Nanobody Recognition of a Basic Helical Surface on an HNH Endonuclease Family Protein

The target is an HNH endonuclease family protein from Nocardia nova, and the binder is a nanobody, a single antibody domain that reaches its target mainly through three variable loops, CDR1 to CDR3. The chemical problem is a mixed surface. Arginines and lysines crowd the target's helices, greasy patches lie between them, and an acidic residue sits among the bases. A binder must answer the positive charge without giving up close nonpolar contact. Each effect on binding described here is computed, a judgement drawn from how a structure prediction model scores the interface, and the structures are predictions too. Whether any of these nanobodies binds in reality is unknown.

Target sequence: MPRAPRKCPAEGCETRITGRAYCPEHTEVWAGSTRGADDAEWRRVRLRVLDRDDGRCWMCRGDGADTVDHLTPKAAGGSDGLDNLAAIHDRAWPHCHRAKTALDRLAMARRWPPDRYRSAIGKLCSDLRKRREIGPR

Starting nanobody: EVQLVESGGGLVQPGGSLRLSCAASDYDLELYSVGWYRQAPGKGREFVAAITFDGNTHYADSVKGRFTISRDNSKNTVYLQMNSLRAEDTAVYYCAATLLTGDGYPYWGQGTQVTVSS

Co-folded model of the target and the binder:
């Protein structure tokens, strides 16, 4: 299903966009720049992705996701485009982003083939769902 | 549900050696940090040794230099080599596995008895 149009998240921008992080006019601000208000820009993208995903974590499928994950990590060539971003728990239980980050580092260090990585992601998602169902200690 | 299975316990004389094994049949222990814990009668469960999913090892002070934890991913097994055993090492030994960083709920084995006696 195509995404509904929404406002570009750049401050003061009223351009409507579909399927991208920013309108063409503001894409440079996000496109890997380390200048300026990177923290503020990331905060806006995070809110957009959380709204798009209705706060549901892509891994454990629970409510209350509090940040955004790069599905393909940036260190492995993943983009900042909205199609590579998804809502995930980080500070919130069950801390899926911390587990995903550890798995990504292991997979890159061991140069896992894609099939092994996909299988490991599937198992991690299953275990994170169990973690959420059990609850924090 | 998949469980961890400990083996290798038994009766041994002081100064002897045992190797404990912790194996899983249905999940990849490479993704898990694995620890060994022990419980002597009338005491709480205490930490013995751990190996993280990325290979770092940690030991209780009481076992440093005598015990070695290791991982063989090809056999999906974590080992605890116990050398220079002492009477105070007598306990039920449990392995526990936690996903990746060890922040979550651990899966526990059933335990294996180690008895060090003259």
């Amino acid at each position: 299903m195509p995404r509904a149009p929404r406002k570009c998240p750049a401050e003061g921008c009223e351009t409507r966009i579909t399927g991208r992080a920013y309108c063409p006019e503001h894409t440079e601000v996000w496109a890997g720049s380390t200048r300026g208000a990177d923290d503020a820009e990331w905060r806006r993208v995070r809110l957009r992705v959380l709204d798009r995903d209705d706060g549901r974590c892509w891994m454990c499928r629970g409510d209350g996701a509090d940040t955004v994950d790069h599905l393909t990590p940036k260190a492995a060539g993943g983009s900042d485009g909205l199609d590579n971003l998804a809502a995930i728990h980080d500070r919130a239980w069950p801390h899926c982003h911390r587990a995903k980050t550890a798995l990504d580092r292991l997979a890159m260090a061991r140069r896992w083939p894609p099939d092994r990585y996909r299988s490991a992601i599937g198992k991690l998602c299953s275990d994170l769902r169990k973690r959420r169902e059990i609850g924090p200690r | 549900e998949v469980q961890l299975v400990e083996s290798g316990g038994g009766l041994v004389q002081p100064g002897g050696s045992l190797r404990l094994s912790c194996a899983a049949s249905d999940y990849d222990l490479e993704l898990y940090s694995v620890g060994w814990y022990r419980q002597a009668p009338g005491k709480g469960r205490e930490f013995v040794a751990a190996i993280t999913f990325d290979g770092n090892t940690h030991y209780a002070d009481s076992v440093k230099g005598r015990f070695t934890i290791s991982r063989d991913n090809s056999k999906n097994t974590v080992y605890l080599q116990m050398n220079s055993l002492r009477a105070e090492d007598t306990a039920v030994y449990y392995c526990a596995a936690t996903l990746l960083t060890g922040d979550g709920y651990p899966y526990w084995g059933q335990g294996t008895q180690v008895t060090v006696s003259s």

Residues are numbered sequentially along each chain. On the target, the site includes the bases R98, R110, R116, K123, K130 and R131, the acid D127, the small or greasy residues A99, A102, L103, L106, A120, L124 and I134, and the loop aromatics W93 and W112. The model does not place the starting nanobody reliably, so its contacts cannot be read. It serves as the first baseline.

1. The first candidate carries L99I + L100V, two neighbouring mutations in the binder's CDR3. What the old leucines touch is unknown, for want of a reliable pose. Bottom line on L99I + L100V: much improved binding, as predicted, and the candidate becomes the baseline. I99 now packs against the target's K123, L124 and D127, while V100 rests on its A99. Both new side chains remain nonpolar but differ in shape from leucine, which may suit this surface better; the two effects cannot be separated.

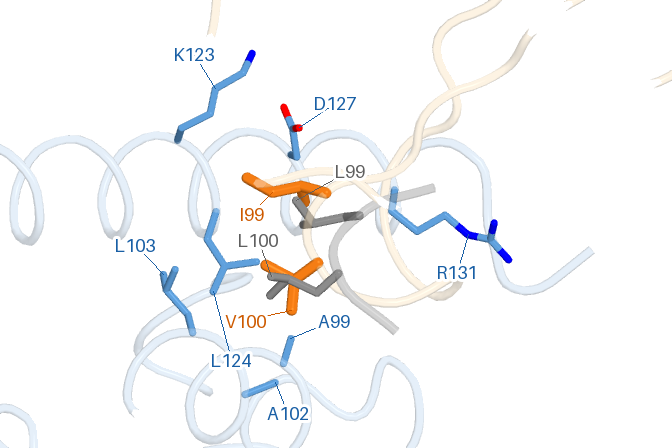
Close-up of L99I and L100V, with old side chains gray, new ones orange, and target residues A99, A102, L103, K123, L124, D127 and R131 blue. These views use one predicted model apiece and draw its polar contacts as dashes; a bond that most other predictions lack is treated as absent in the text.

2. The next candidate combines T98A + G104A, both in CDR3. In the baseline, T98 has no lasting contact with the target, and G104 only grazes the target's R131. Of the two, the baseline and the T98A + G104A variant, the predicted better binder of the target is the baseline, by a wide margin, so it is retained. The variant has no dependable pose. The old contacts are too slight to explain so large a drop, and neither mutation can be singled out.

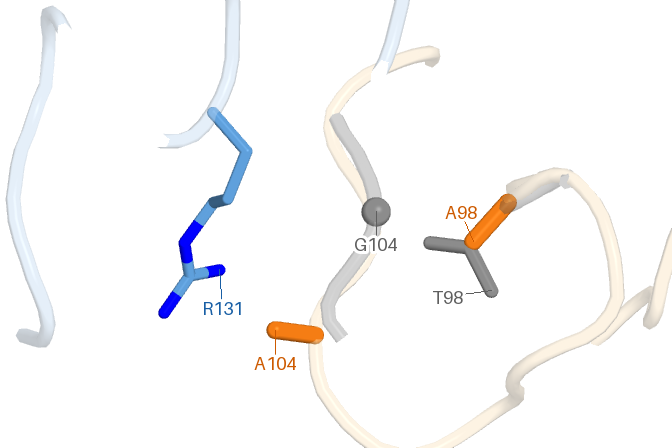
Close-up of T98A and G104A, the variant laid onto the earlier design's pose, with target residue R131.

3. This candidate pairs V34M, in CDR1, with G104A in CDR3. V34 makes no steady contact with the target, and G104 again only grazes R131. The binder bearing V34M + G104A is predicted to engage the target more tightly than the baseline does, and it becomes the new baseline. A104 packs on the target's W93 and I134, whereas M34 still touches nothing steadily. Elsewhere, binder D26 gains a salt bridge with K123, and T98 gains hydrogen bonds to D127 and R131. In exchange, Y27 loses its packing on K123, Y32 its hydrogen bond to D127, and T101 its packing on A99. The added methyl group at 104 plausibly helps by offering a small nonpolar surface, though V34M is not tested apart from it.

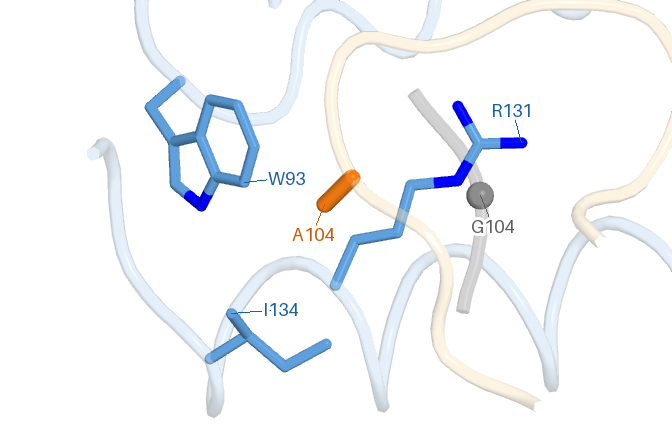
Close-up of G104A, the old binder laid onto the new pose, with target residues W93, R131 and I134.

4. Three CDR3 mutations come together here: T98A + G102P + Y105F. In the baseline, T98 hydrogen-bonds to the target's D127 and R131, G102 lightly touches R131, and Y105 lightly touches I134. Here is the call for T98A + G102P + Y105F: predicted binding is up, and the candidate becomes the baseline. A98 keeps only faint contact with D127 and R131, P102 has no steady contact, and F105 stays at the edge of I134. Meanwhile T101 packs on A99 and hydrogen-bonds to R131, and A104 adds packing on R131. These gains may offset the lost T98 hydrogen bonds, but the contacts do not show which mutation brings them.

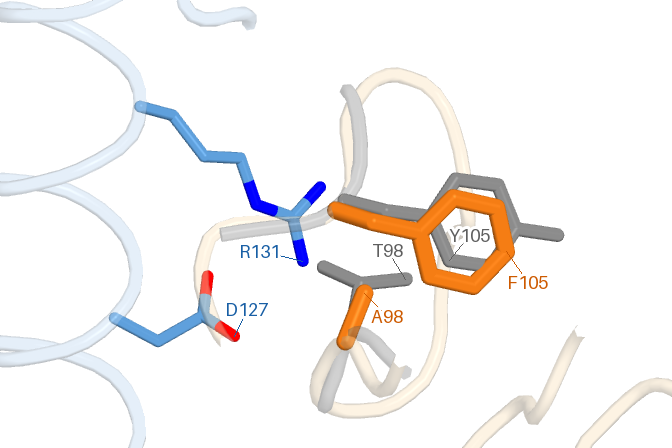
Close-up of T98A and Y105F, with target residues D127 and R131.

5. The candidate T101D + P106D places two acids in CDR3. T101 packs on the target's A99 and hydrogen-bonds to R131 through both side chain and backbone; P106 packs on D127, K130 and R131. From what the model says, T101D + P106D likely diminishes binding, and severely, so the baseline stands. Both new aspartates form salt bridges with R131, and binder Y32 and Y107 gain hydrogen bonds to D127. Yet I99 loses its backbone hydrogen bond to D127, and D103 its packing on W93. The likely reading is that charge pairing with one arginine does not repay the lost packing.

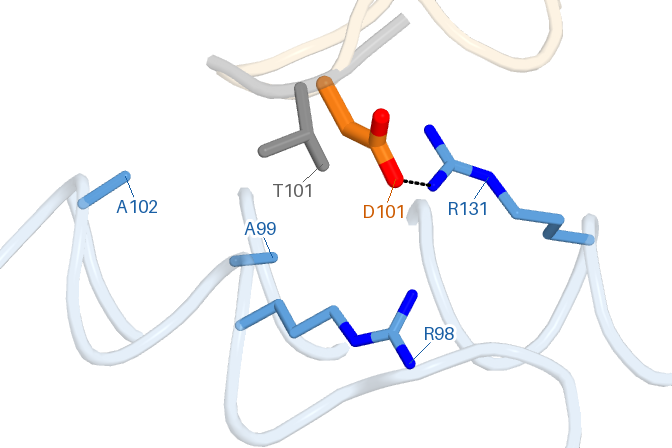
Close-up of T101D, with target residues R98, A99, A102 and R131.

6. The candidate E30L + A104I + P106N spans CDR1 and CDR3. E30 forms salt bridges with the target's R110 and R116, A104 packs on W93 and R131, and P106 packs on D127, K130 and R131. E30L + A104I + P106N appears strongly detrimental to binding in the model, and the baseline is kept. No trustworthy pose remains from which to read new contacts. Leucine cannot pair with two arginines as glutamate does, which may contribute, but the three mutations are not separated.

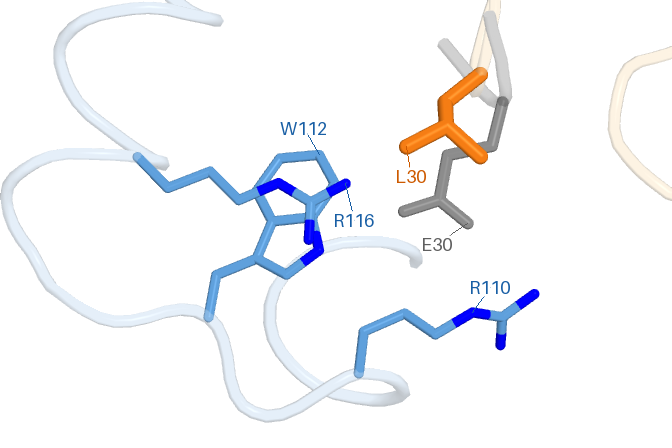
Close-up of E30L, the variant laid onto the earlier design's pose, with target residues R110, W112 and R116.

7. The candidate E30D + I99F makes two conservative mutations. E30 bridges the target's R110 and R116; I99 packs on K123, L124 and D127, and its backbone hydrogen-bonds to D127 and R131. Bottom line on E30D + I99F: poorer predicted binding, a plain loss rather than a collapse, and the baseline holds. D30 keeps R110 but loses R116. F99 preserves the contacts of I99 and adds A120, while binder L31 loses its packing on A120 and V100 its packing on A99. The shorter acid and the bulkier ring may each carry a cost, in proportions left unresolved.

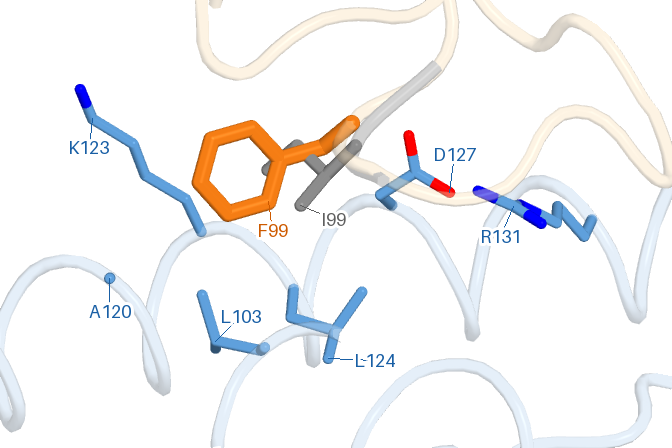
Close-up of I99F, with target residues L103, A120, K123, L124, D127 and R131.

8. The candidate D26E + A104P alters CDR1 and CDR3. D26 forms a salt bridge with the target's K123, and A104 packs on W93 and R131. Of the two, the baseline and the D26E + A104P variant, the predicted better binder is the baseline, by far, and it remains in place. The variant's pose is unreliable. Glutamate keeps the negative charge, so charge alone does not account for the loss; the contacts leave the cause open.

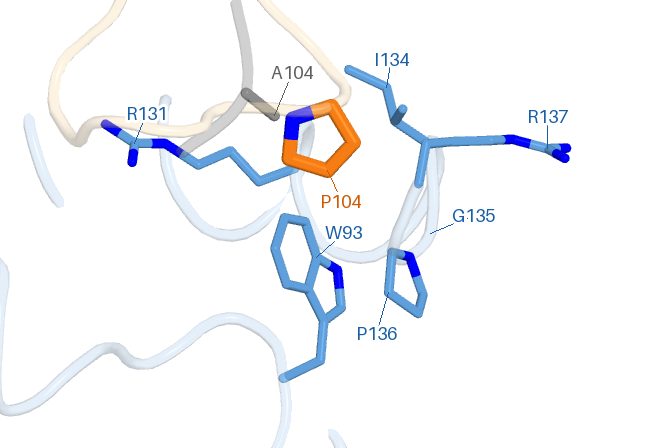
Close-up of A104P, the variant laid onto the earlier design's pose, with target residues W93, R131, I134, G135, P136 and R137.

9. The candidate D26K + Y107D reverses one charge and introduces another. D26 pairs with the target's K123; Y107 hydrogen-bonds to the backbone of D127 and packs on D127 and K130. The binder bearing D26K + Y107D is predicted to engage the target far less tightly than the baseline does, so the baseline carries on. K26 finds no steady contact, while D107 forms a salt bridge with K123. One acid thus replaces another at K123, and the packing of the tyrosine is probably the net loss.

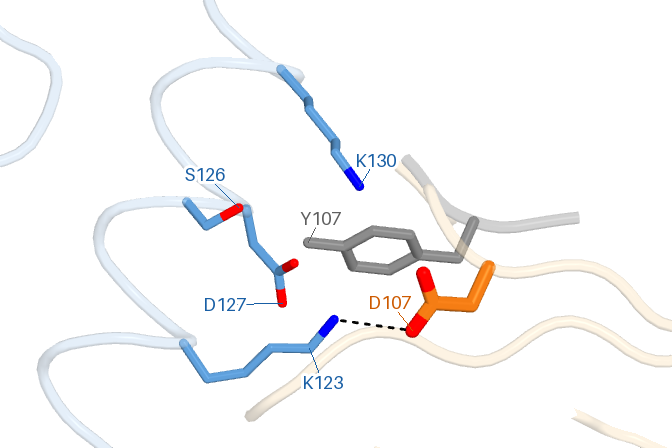
Close-up of Y107D, with target residues K123, S126, D127 and K130.

10. The candidate I99W + T101W installs two large aromatics in CDR3. I99 packs on the target's K123, L124 and D127 and gives backbone hydrogen bonds to D127 and R131; T101 packs on A99 and hydrogen-bonds to R131 through side chain and backbone. Here is the call for I99W + T101W: predicted binding is sharply down, and the baseline is unchanged. The model no longer settles on a placement. Two such bulky side chains may be more than this close-packed region accommodates.

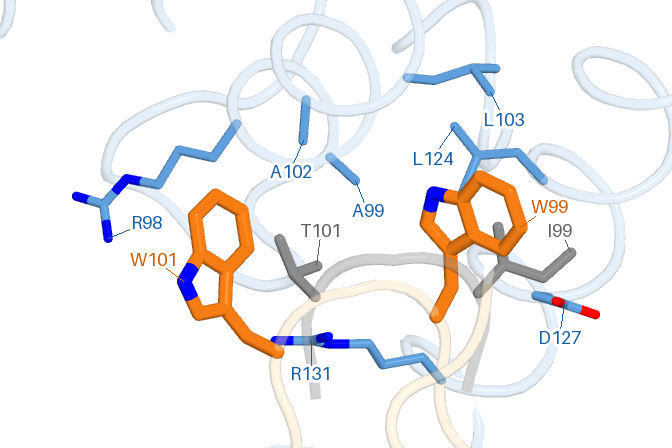
Close-up of I99W and T101W, with target residues R98, A99, A102, L103, L124, D127 and R131.

11. The candidate A98W + A104I + Y107K enlarges two alanines and replaces a tyrosine. A98 brushes the target's D127 and R131, A104 packs on W93 and R131, and Y107 hydrogen-bonds to the D127 backbone while packing on D127 and K130. From what the model says, A98W + A104I + Y107K likely diminishes binding, by a large step, and the baseline stays. No firm pose survives. Added bulk and the lost aromatic ring are both plausible causes, and nothing here divides them.

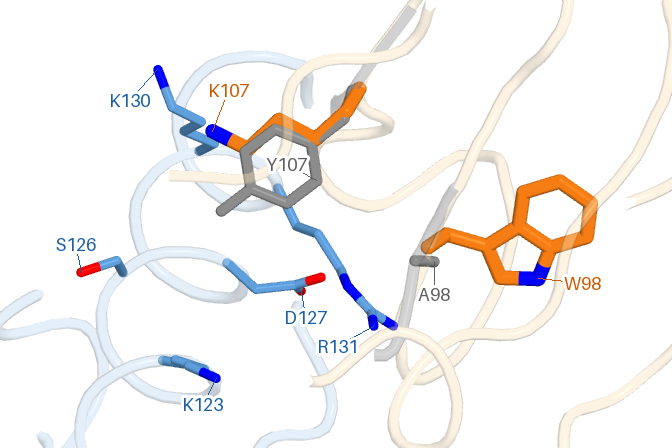
Close-up of A98W and Y107K, the variant laid onto the earlier design's pose, with target residues K123, S126, D127, K130 and R131.

12. The candidate P106E + Y107K puts opposite charges side by side. P106 packs on the target's D127, K130 and R131; Y107 packs on D127 and K130 and hydrogen-bonds to the D127 backbone. P106E + Y107K appears highly detrimental to binding, by the model's estimate, and the baseline persists. E106 packs on R131 and forms a salt bridge with it, and K107 pairs with D127 but lies near the like charge of K130. Binder Y32 gains a hydrogen bond to D127, whereas D26 loses its salt bridge with K123, and I99 loses its packing on K123 and its backbone hydrogen bond to D127. The new ion pairs evidently do not compensate in the model, perhaps partly because of the repulsion at K130.

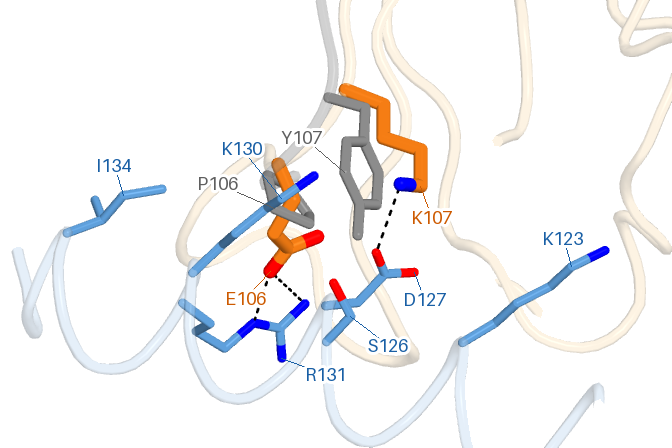
Close-up of P106E and Y107K, with target residues K123, S126, D127, K130, R131 and I134.

13. The candidate D28W + D103R + Y107Q removes two acids and an aromatic. D28 forms a salt bridge with the target's R116, D103 packs on W93, and Y107 packs on D127 and K130 and hydrogen-bonds to the D127 backbone. Bottom line on D28W + D103R + Y107Q: much poorer predicted binding, and the baseline goes forward. The pose is too uncertain to show new contacts. Losing negative charge against a basic surface is a reasonable suspect, though not an isolated one.

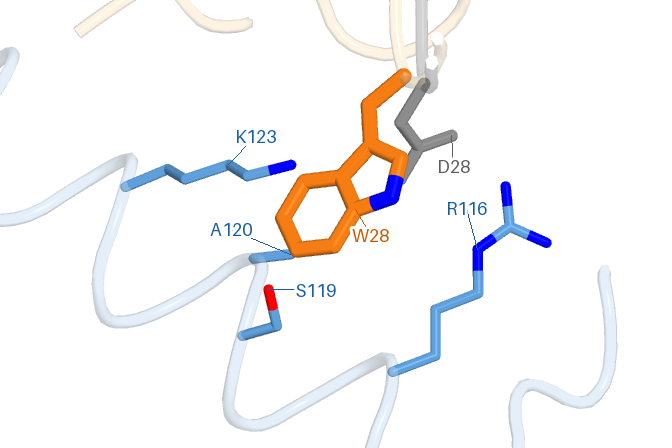
Close-up of D28W, the variant laid onto the earlier design's pose, with target residues R116, S119, A120 and K123.

14. The candidate I99Y + D103R changes two CDR3 positions. I99 packs on the target's K123, L124 and D127, with backbone hydrogen bonds to D127 and R131, and D103 packs on W93. Of the two, the baseline and the I99Y + D103R variant, the predicted better binder is again the baseline, by a wide margin, and it is kept. Y99 retains every contact of I99 and adds A120. R103 packs on H95 but sits near R98, a like charge. Binder D28 gains a salt bridge with K123, while L31 loses A120, V100 loses A99 and A104 loses R131. The arginine's repulsion probably contributes, alongside this loss of packing.

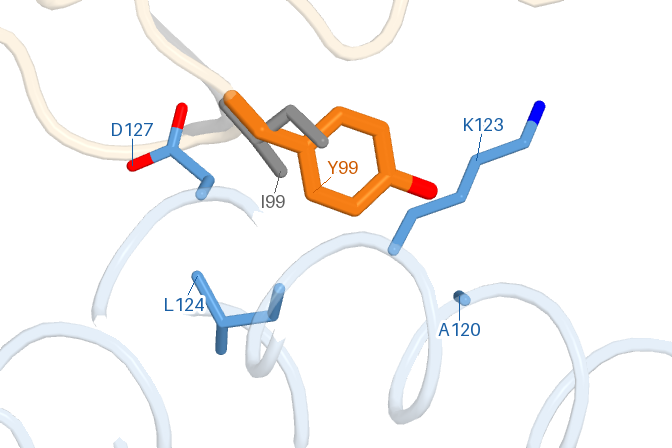
Close-up of I99Y, the old binder laid onto the new pose, with target residues A120, K123, L124 and D127.

15. The candidate A98P + V100T makes two small mutations in CDR3. A98 makes slight contact with the target's D127 and R131; V100 packs on A99, A102 and L103. The binder bearing A98P + V100T is predicted to engage the target far less tightly than the baseline does, and the baseline is retained. The model gives no dependable pose. Threonine is more polar than valine and may suit this nonpolar patch less well, but A98P could matter equally.

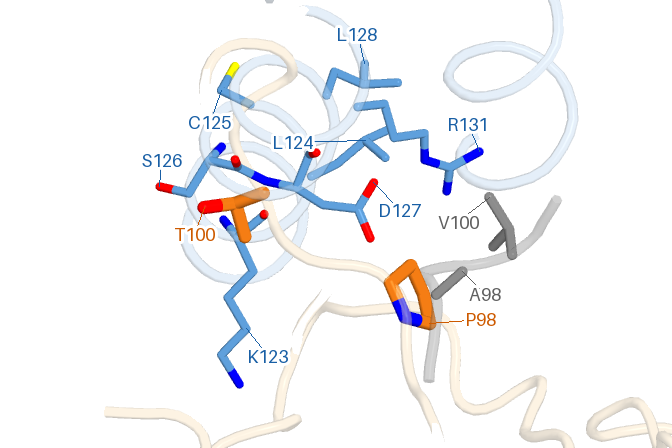
Close-up of A98P and V100T, the variant laid onto the earlier design's pose, with target residues K123, L124, C125, S126, D127, L128 and R131.

16. The candidate F53I + Y107G trims two aromatics, one in CDR2 and one in CDR3. F53 packs on the target's L106; Y107 packs on D127 and K130 and hydrogen-bonds to the D127 backbone. Here is the call for F53I + Y107G: predicted binding is well down, and the baseline is not replaced. Again the pose is unreliable. Glycine has no side chain with which to replace the tyrosine's contacts, a likely but unseparated part of the loss.

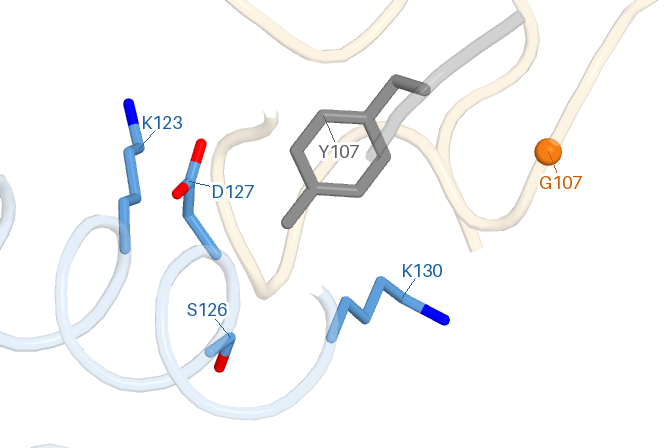
Close-up of Y107G, the variant laid onto the earlier design's pose, with target residues K123, S126, D127 and K130.

The best design overall is therefore the T98A + G102P + Y105F candidate, which also carries L99I, L100V, V34M and G104A. It is predicted to bind far better than the starting nanobody, in a pose the model holds with confidence.

Final nanobody: EVQLVESGGGLVQPGGSLRLSCAASDYDLELYSMGWYRQAPGKGREFVAAITFDGNTHYADSVKGRFTISRDNSKNTVYLQMNSLRAEDTAVYYCAAAIVTPDAFPYWGQGTQVTVSS

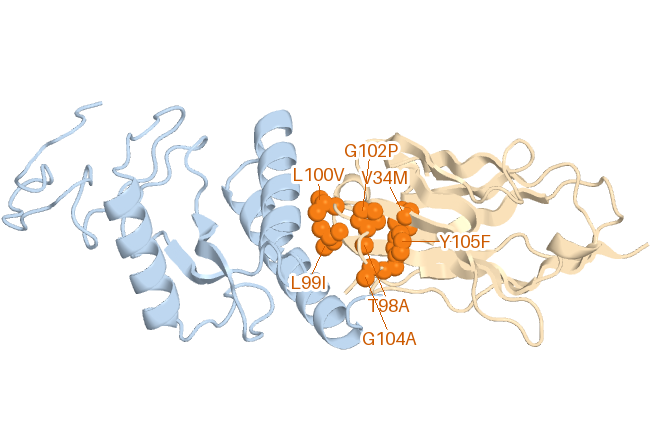
The whole final complex, target pale blue and binder pale orange, with side chains that differ from the start shown as orange spheres.

What this target wants from a binder, so far as the predictions favor anything, is acids at the rim and compact packing at the centre. In CDR1, D26, D28 and E30 pair with the target's K123, R116 and R110/R116. Every substitution tried there accompanies a loss, including the charge-preserving D26E and E30D, so length may matter as well as charge. L31 and F53 add nonpolar contact with W112 and A120, and with L106.

In CDR3, the predictions favor isoleucine at 99 and valine at 100, facing K123, L124 and D127, and A99, A102 and L103. Larger aromatics at 99 and threonine at 100 appear only in weaker candidates. Alanine at 104 suits the space by W93 and R131, while isoleucine and proline there accompany losses. T101 and P106 are best left alone: acids at either position can reach R131, yet those candidates fare far worse. Y107 seems especially worth keeping for its combined packing and hydrogen bond at D127, since aspartate, lysine, glutamine and glycine all coincide with large losses. Arginine at 103 is also best avoided, close as it can come to R98.

These lessons remain provisional, because every candidate combines mutations and no position is tested alone.